The starting design was a minibinder of 69 residues, modelled against an AraC family transcriptional regulator from Gammaproteobacteria.

The target sequence, possibly one domain of the protein: MHDAVLQCPKHATSLSQHQEGQSEQWINQLLHYIDQHLHEEICLEQLAERHAMSVSNLQRKFKTRLNMTIAHYIRHRRLQLARQQLERGLVTITEAAYEAGYLHPSNFTAAFKKAFGISPQAFVELKQAG

The starting binder: PPVFEDDEELIAYISRVLEGASDLRELEEAQQAVFAYERRNGRGSPALYVLAFHLSEALYEERKRRAAQ

All structures and outcomes here were computed, and none came from an assay.

The binder faced the target with its second and third helices. On helix 2, F35 lay against target R83, F116 and F123, while E38 and R39 formed salt bridges. Binder R43, in the following loop, paired with target D35. On helix 3, P46 met target L31, and Y49 sat among target M68, Y73, H76 and R77. Each mutant was built on and compared with the reference, meaning the best design so far.

Q31N altered a helix 2 glutamine that hydrogen bonded to the backbone of target F116. The predicted verdict was that it destabilized binding, and Q31 stayed. The asparagine only grazed F116. It offered the same amide on a side chain one carbon shorter, which probably left the backbone out of reach.

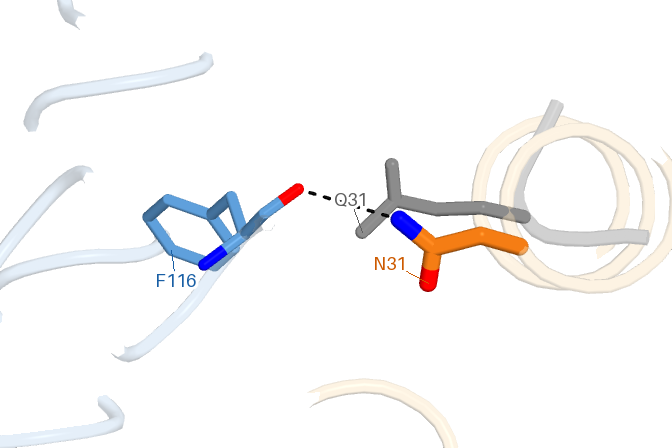
Q31N is shown beside target F116, with the old side chain in gray, the new one in orange and the target residue in blue. Throughout, dashed lines are the polar contacts of just the one model drawn; a bond that most other predictions lack is treated as absent in the text.

Y60R replaced a helix 3 tyrosine that rested against target K113 and K114. Set against the reference, its predicted binding was far inferior, and it was dropped. The mutant could not be placed reliably, so there were no new contacts to interpret. A ring can lie along the hydrocarbon stems of lysines, whereas arginine may have been repelled by their charged tips.

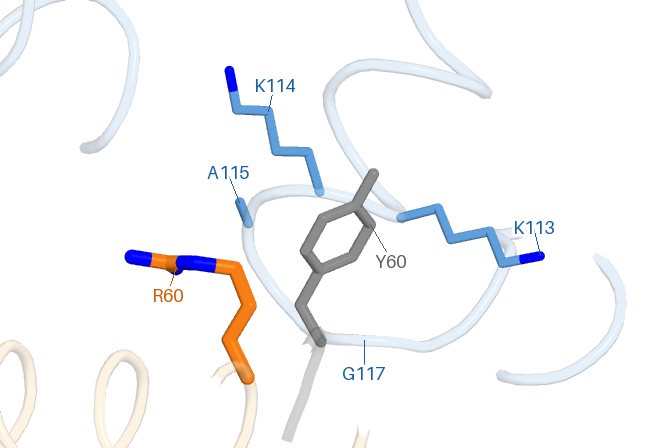
Y60R is shown with target K113, K114, A115 and G117.

F53T exchanged a helix 3 phenylalanine that contacted target M68, H72 and H76. It produced tighter predicted binding and became the reference. The threonine only brushed M68 and H76, while binder Y49 gained contact with target L66. Removing the bulky ring may have let the helix settle more comfortably: a residue that touches many neighbours does not necessarily fit them well.

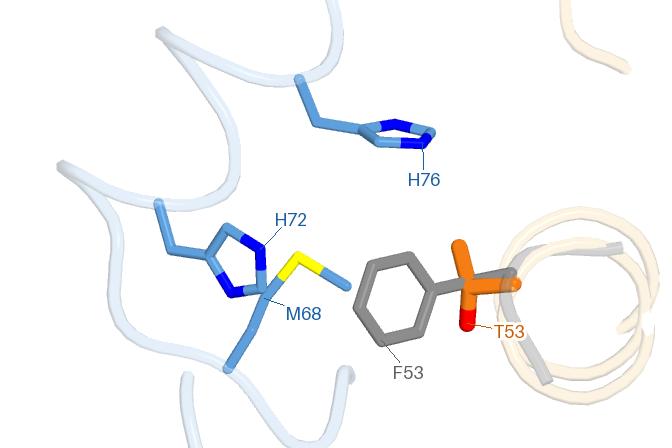
F53T is shown with target M68, H72 and H76.

Q32N shortened a helix 2 glutamine that hydrogen bonded to target K127. The change was computed to be destabilizing for binding and was not kept. N32 had no lasting contact with the target, suggesting that here too the amide needed the length of glutamine.

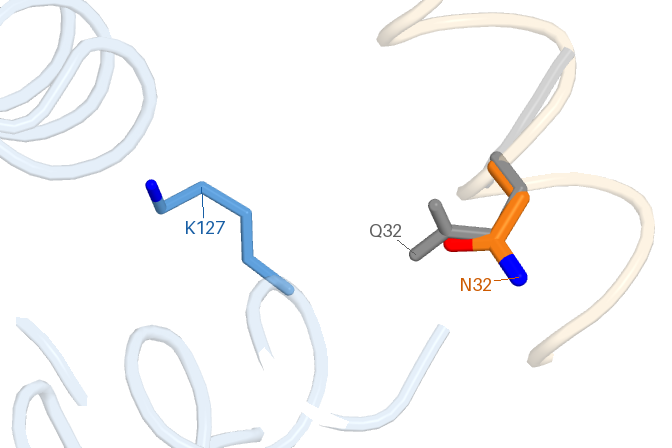
Q32N is shown with target K127.

D6S+A47E changed a residue in the binder's opening loop and one in helix 3, neither in regular contact with the target. Predicted binding was superior to that of the reference, and both changes joined F53T. S6 remained clear of the target, and E47 just reached target R65. Attraction between glutamate and arginine might have helped, but so faint a contact explained little, and neither change was tested alone.

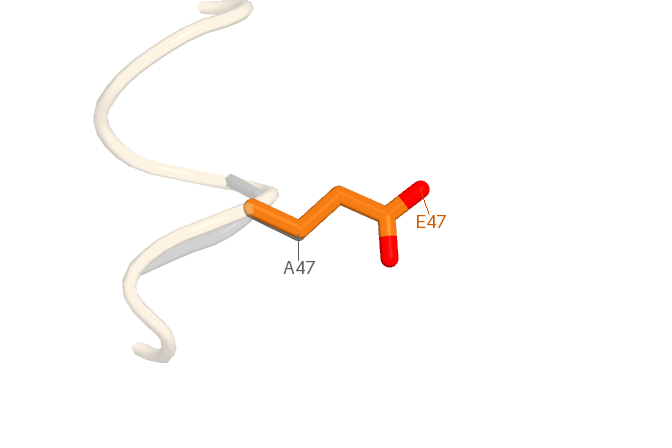
A47E is shown with no target residue near enough to be drawn.

H54T replaced a helix 3 histidine that lightly touched target N67. It produced roughly equivalent predicted binding, so the reference kept H54. T54 made no persistent contact, although binder T53 now leaned on target M68. The histidine apparently contributed little in this pose, or its loss was offset next door.

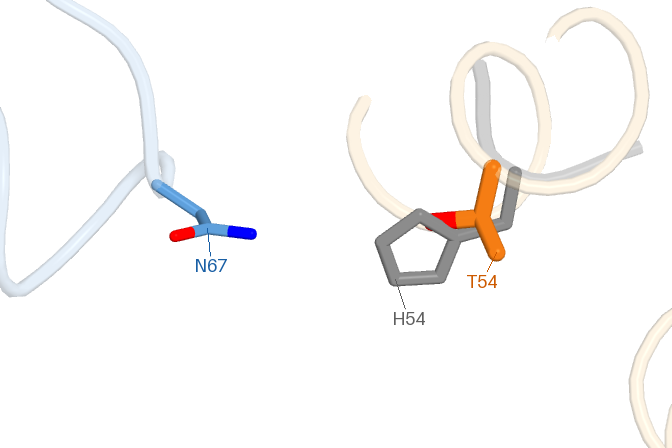
H54T is shown with target N67.

V50W enlarged a helix 3 valine that sat against target L66. The modelled verdict was strongly destabilizing for binding, and valine stayed. The tryptophan touched target L66 and N67, and binder T53 again gained contact with target M68. These added contacts did not explain the loss, though the rigid indole may have been too bulky for a site suited to a small hydrophobic group.

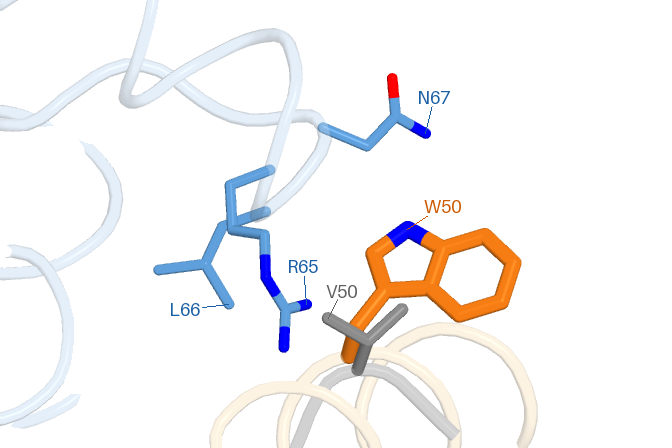
V50W is shown with target R65, L66 and N67.

E38D shortened the helix 2 glutamate that formed a salt bridge with target R83. Against the reference, its computed binding was inferior, and it was set aside. D38 kept the bridge and added a hydrogen bond to target Q84, so the contacts gave no clear reason. Possibly the shorter side chain made them with poorer geometry.

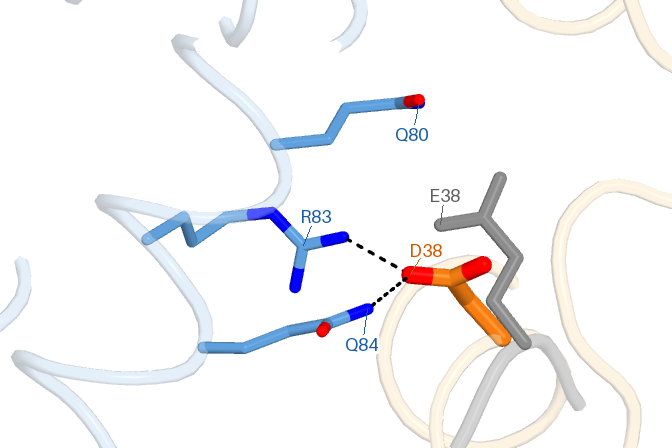
E38D is shown with target Q80, R83 and Q84.

Y60F removed the hydroxyl from the helix 3 tyrosine lying against target K113 and K114. This produced much looser predicted binding, and Y60 was retained. The binder adopted a different pose, with F60 against target M68, Y73, H76, R77 and Q80, largely the patch where binder Y49 had sat. The hydroxyl may have suited the polar surroundings of the lysines, while a purely hydrophobic ring favored another site.

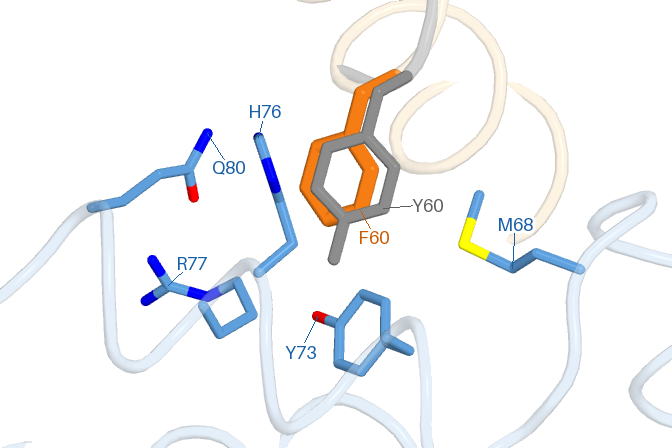
Y60F is shown with target M68, Y73, H76, R77 and Q80, with the old binder laid onto the new pose.

R39G removed a helix 2 side chain that lay against target E87 and formed a salt bridge with it, while also sitting near the positive target K127. The predicted verdict was about neutral for binding, and R39 stayed. Glycine made no stable target contact. Losing an attraction and a repulsion together may have left the balance unchanged, a reason to judge any salt bridge along with its neighbours.

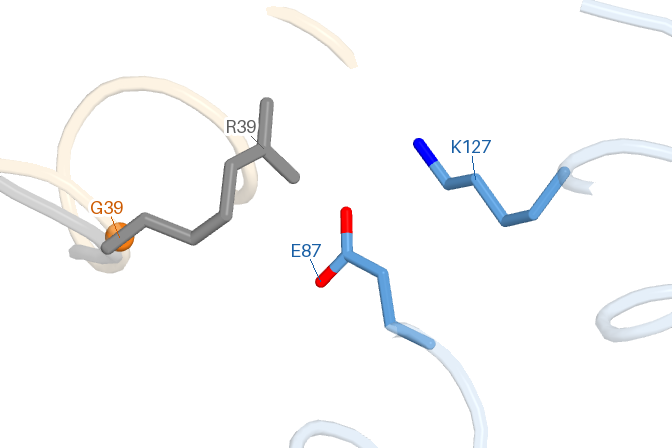
R39G is shown with target E87 and K127.

A52L extended a helix 3 alanine that had no consistent contact with the target. Its modelled binding was superior to that of the reference, and the change was carried forward. L52 packed against target Q80, and the pose shifted. Binder Y49 also reached Q80, and V50 gained target L31. There were apparent costs: binder Q31 and Q32 lost their hydrogen bonds to F116 and K127, F35 left target F123, and E38 approached the negative target E87. The new packing along helix 3 seemingly outweighed these losses on helix 2.

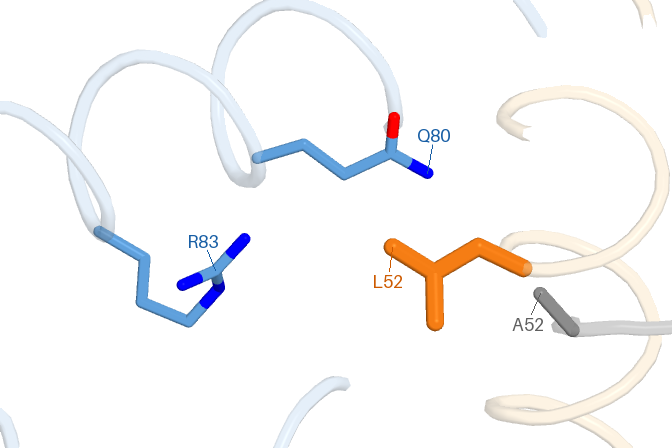
A52L is shown with target Q80 and R83.

E38Y+R63N altered both interface helices. On helix 2, E38 bridged to target R83, lay against and hydrogen bonded to Q84, and sat near E87. On helix 3, R63 skimmed target F116 and G117. The pair produced far looser predicted binding and was discarded. No dependable pose emerged. Trading the acid beside R83 for a bulky ring was a plausible cause, but its effect could not be separated from that of R63N.

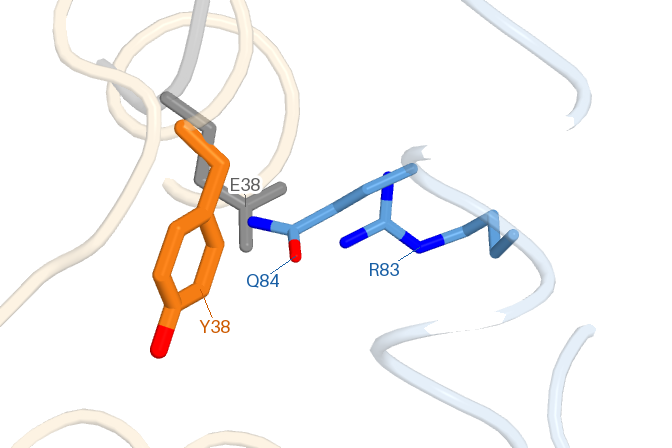
E38Y is shown with target R83 and Q84, with the mutant laid onto the earlier design's pose.

T53A+E57L+Y60T changed three positions along helix 3. T53 had contacted target M68 and H76 and hydrogen bonded to Q80, E57 had touched and hydrogen bonded to target H72, and Y60 had rested on target K114. The combination was predicted to destabilize binding and was not adopted. A53 kept its packing without the hydrogen bond, L57 lost hold of H72, and T60 still touched K114 while adding a hydrogen bond to its backbone. The lost polar contacts with Q80 and H72 may have mattered, though no single change could be blamed.

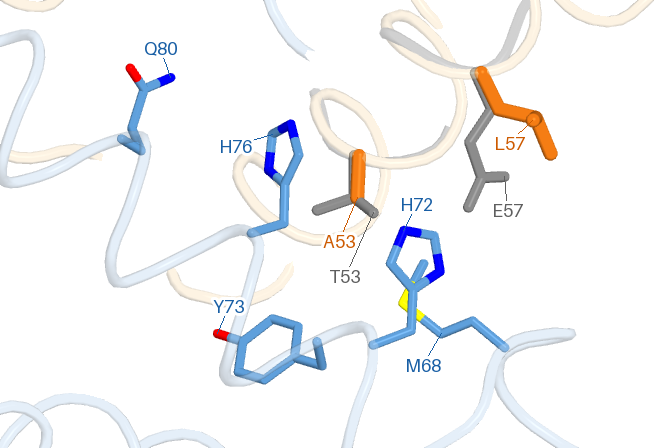
T53A and E57L are shown with target M68, H72, Y73, H76 and Q80.

L52F put a ring in place of the helix 3 leucine lying against target Q80. Set against the reference, its predicted binding was far inferior, and leucine stayed. F52 met target H76 and F116 instead, and the pose shifted again. Binder Q31 and F35 regained their earlier contacts, and E38 moved away from target E87 and hydrogen bonded to Q80, but Y49 lost target Q80 and V50 lost target L31. Much of the rearrangement seen with leucine was thus undone. Alanine was probably too short to support that arrangement, and phenylalanine too large or flat.

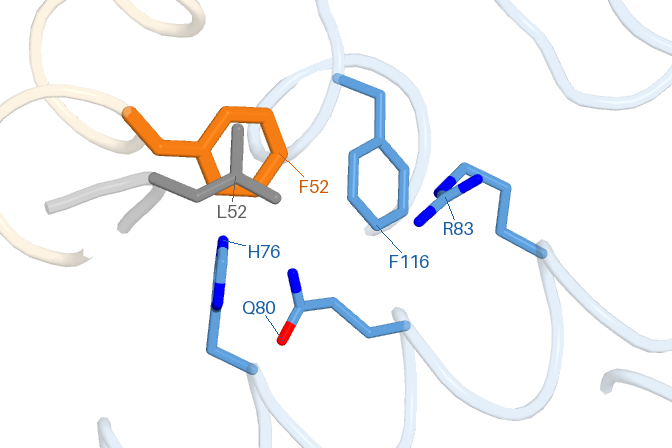
L52F is shown with target H76, Q80, R83 and F116.

Q32D+F35L+S56H combined two changes on helix 2 with one on helix 3. Q32 had only faint contact with target K127, F35 lay against target R83 and F116, and S56 touched target H76 and A115, hydrogen bonding to the former and to the backbone of the latter. The mutant produced much looser computed binding and was dropped. D32 had no regular partner, L35 kept only R83, and H56 touched H76, A115 and F116 with neither hydrogen bond. Binder P46 gained target D35. The loss of either the aromatic packing or the serine's bonds could have contributed, but neither was isolated.

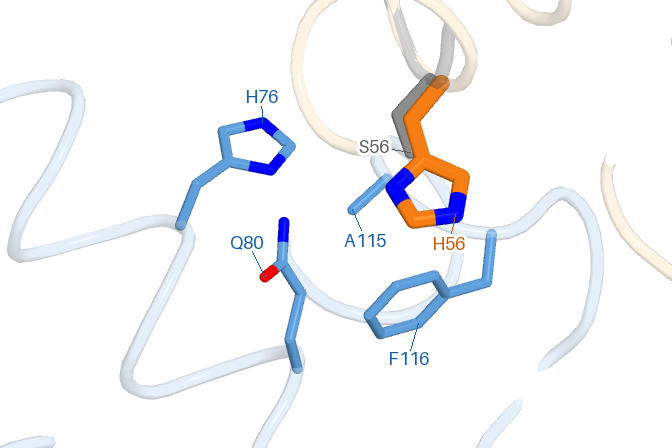
S56H is shown with target H76, Q80, A115 and F116.

P2K+E9D+L59A changed residues in the opening loop, helix 1 and helix 3, none in sustained contact with the target. The predicted verdict was stabilizing for binding, and this mutant became the reference. The new residues also stayed off the target. Elsewhere, binder E38 lost both its salt bridge to target R83 and its closeness to E87, while R39 came near the positive R83. These contacts did not explain the gain, which may have come indirectly through the binder's fold or overall charge.

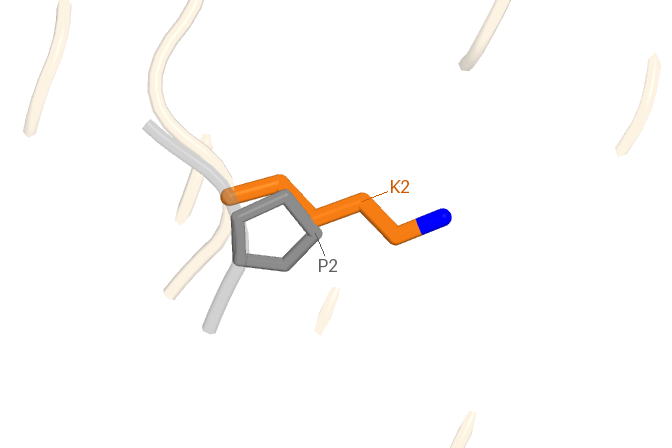
P2K is shown with no target residue near enough to be drawn.

That mutant was the best design overall. It carried P2K+D6S+E9D+A47E+A52L+F53T+L59A and was predicted to bind far better than the start, with a confidently modelled interface.

Its sequence: PKVFESDEDLIAYISRVLEGASDLRELEEAQQAVFAYERRNGRGSPELYVLLTHLSEAAYEERKRRAAQ

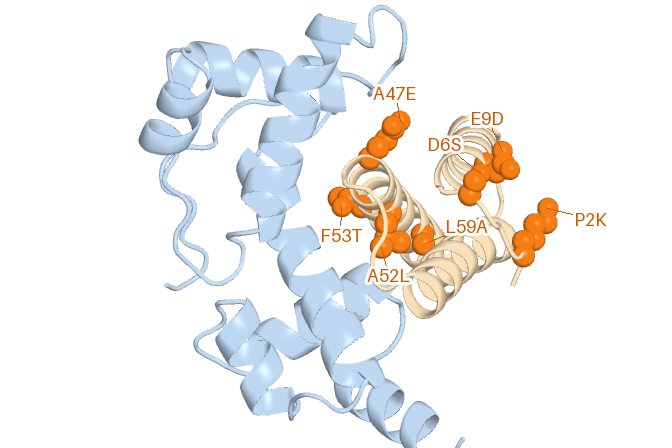
The whole final complex is shown with the target in pale blue, the binder in pale orange and the side chains that differ from the start as orange spheres.

For this target, the predictions favored an interface carried largely by helix 3, with modestly sized side chains at its centre. Valine at binder position 50 covered target L31, L66 and Y73, leucine at 52 met Q80, and threonine at 53 touched M68 and H76 while hydrogen bonding to Q80. Around them, binder P46, Y49 and Y60 lay against target L31, R77 and K114, respectively. Polar residues supplied hydrogen bonds, from binder E57 to target H72 and from H54, S56 and R63 to the target backbone, although H54 had earlier seemed replaceable.

On helix 2, the predictions favored glutamine over asparagine at 31 and 32 and glutamate over aspartate at 38, though all three were tested before the pose shifted. In the final model, binder Q31 bonded to the backbone of target A115, E38 bonded to target Q84, and the F35 ring covered target R83 and F116. The backbone of binder G42, in the adjoining loop, bonded to target Q84 and R88, while the R39 salt bridge had appeared dispensable. The predictions argued against large aromatic side chains at 50, 52 and 53, and against exchanging the tyrosine at 60 for either arginine or phenylalanine.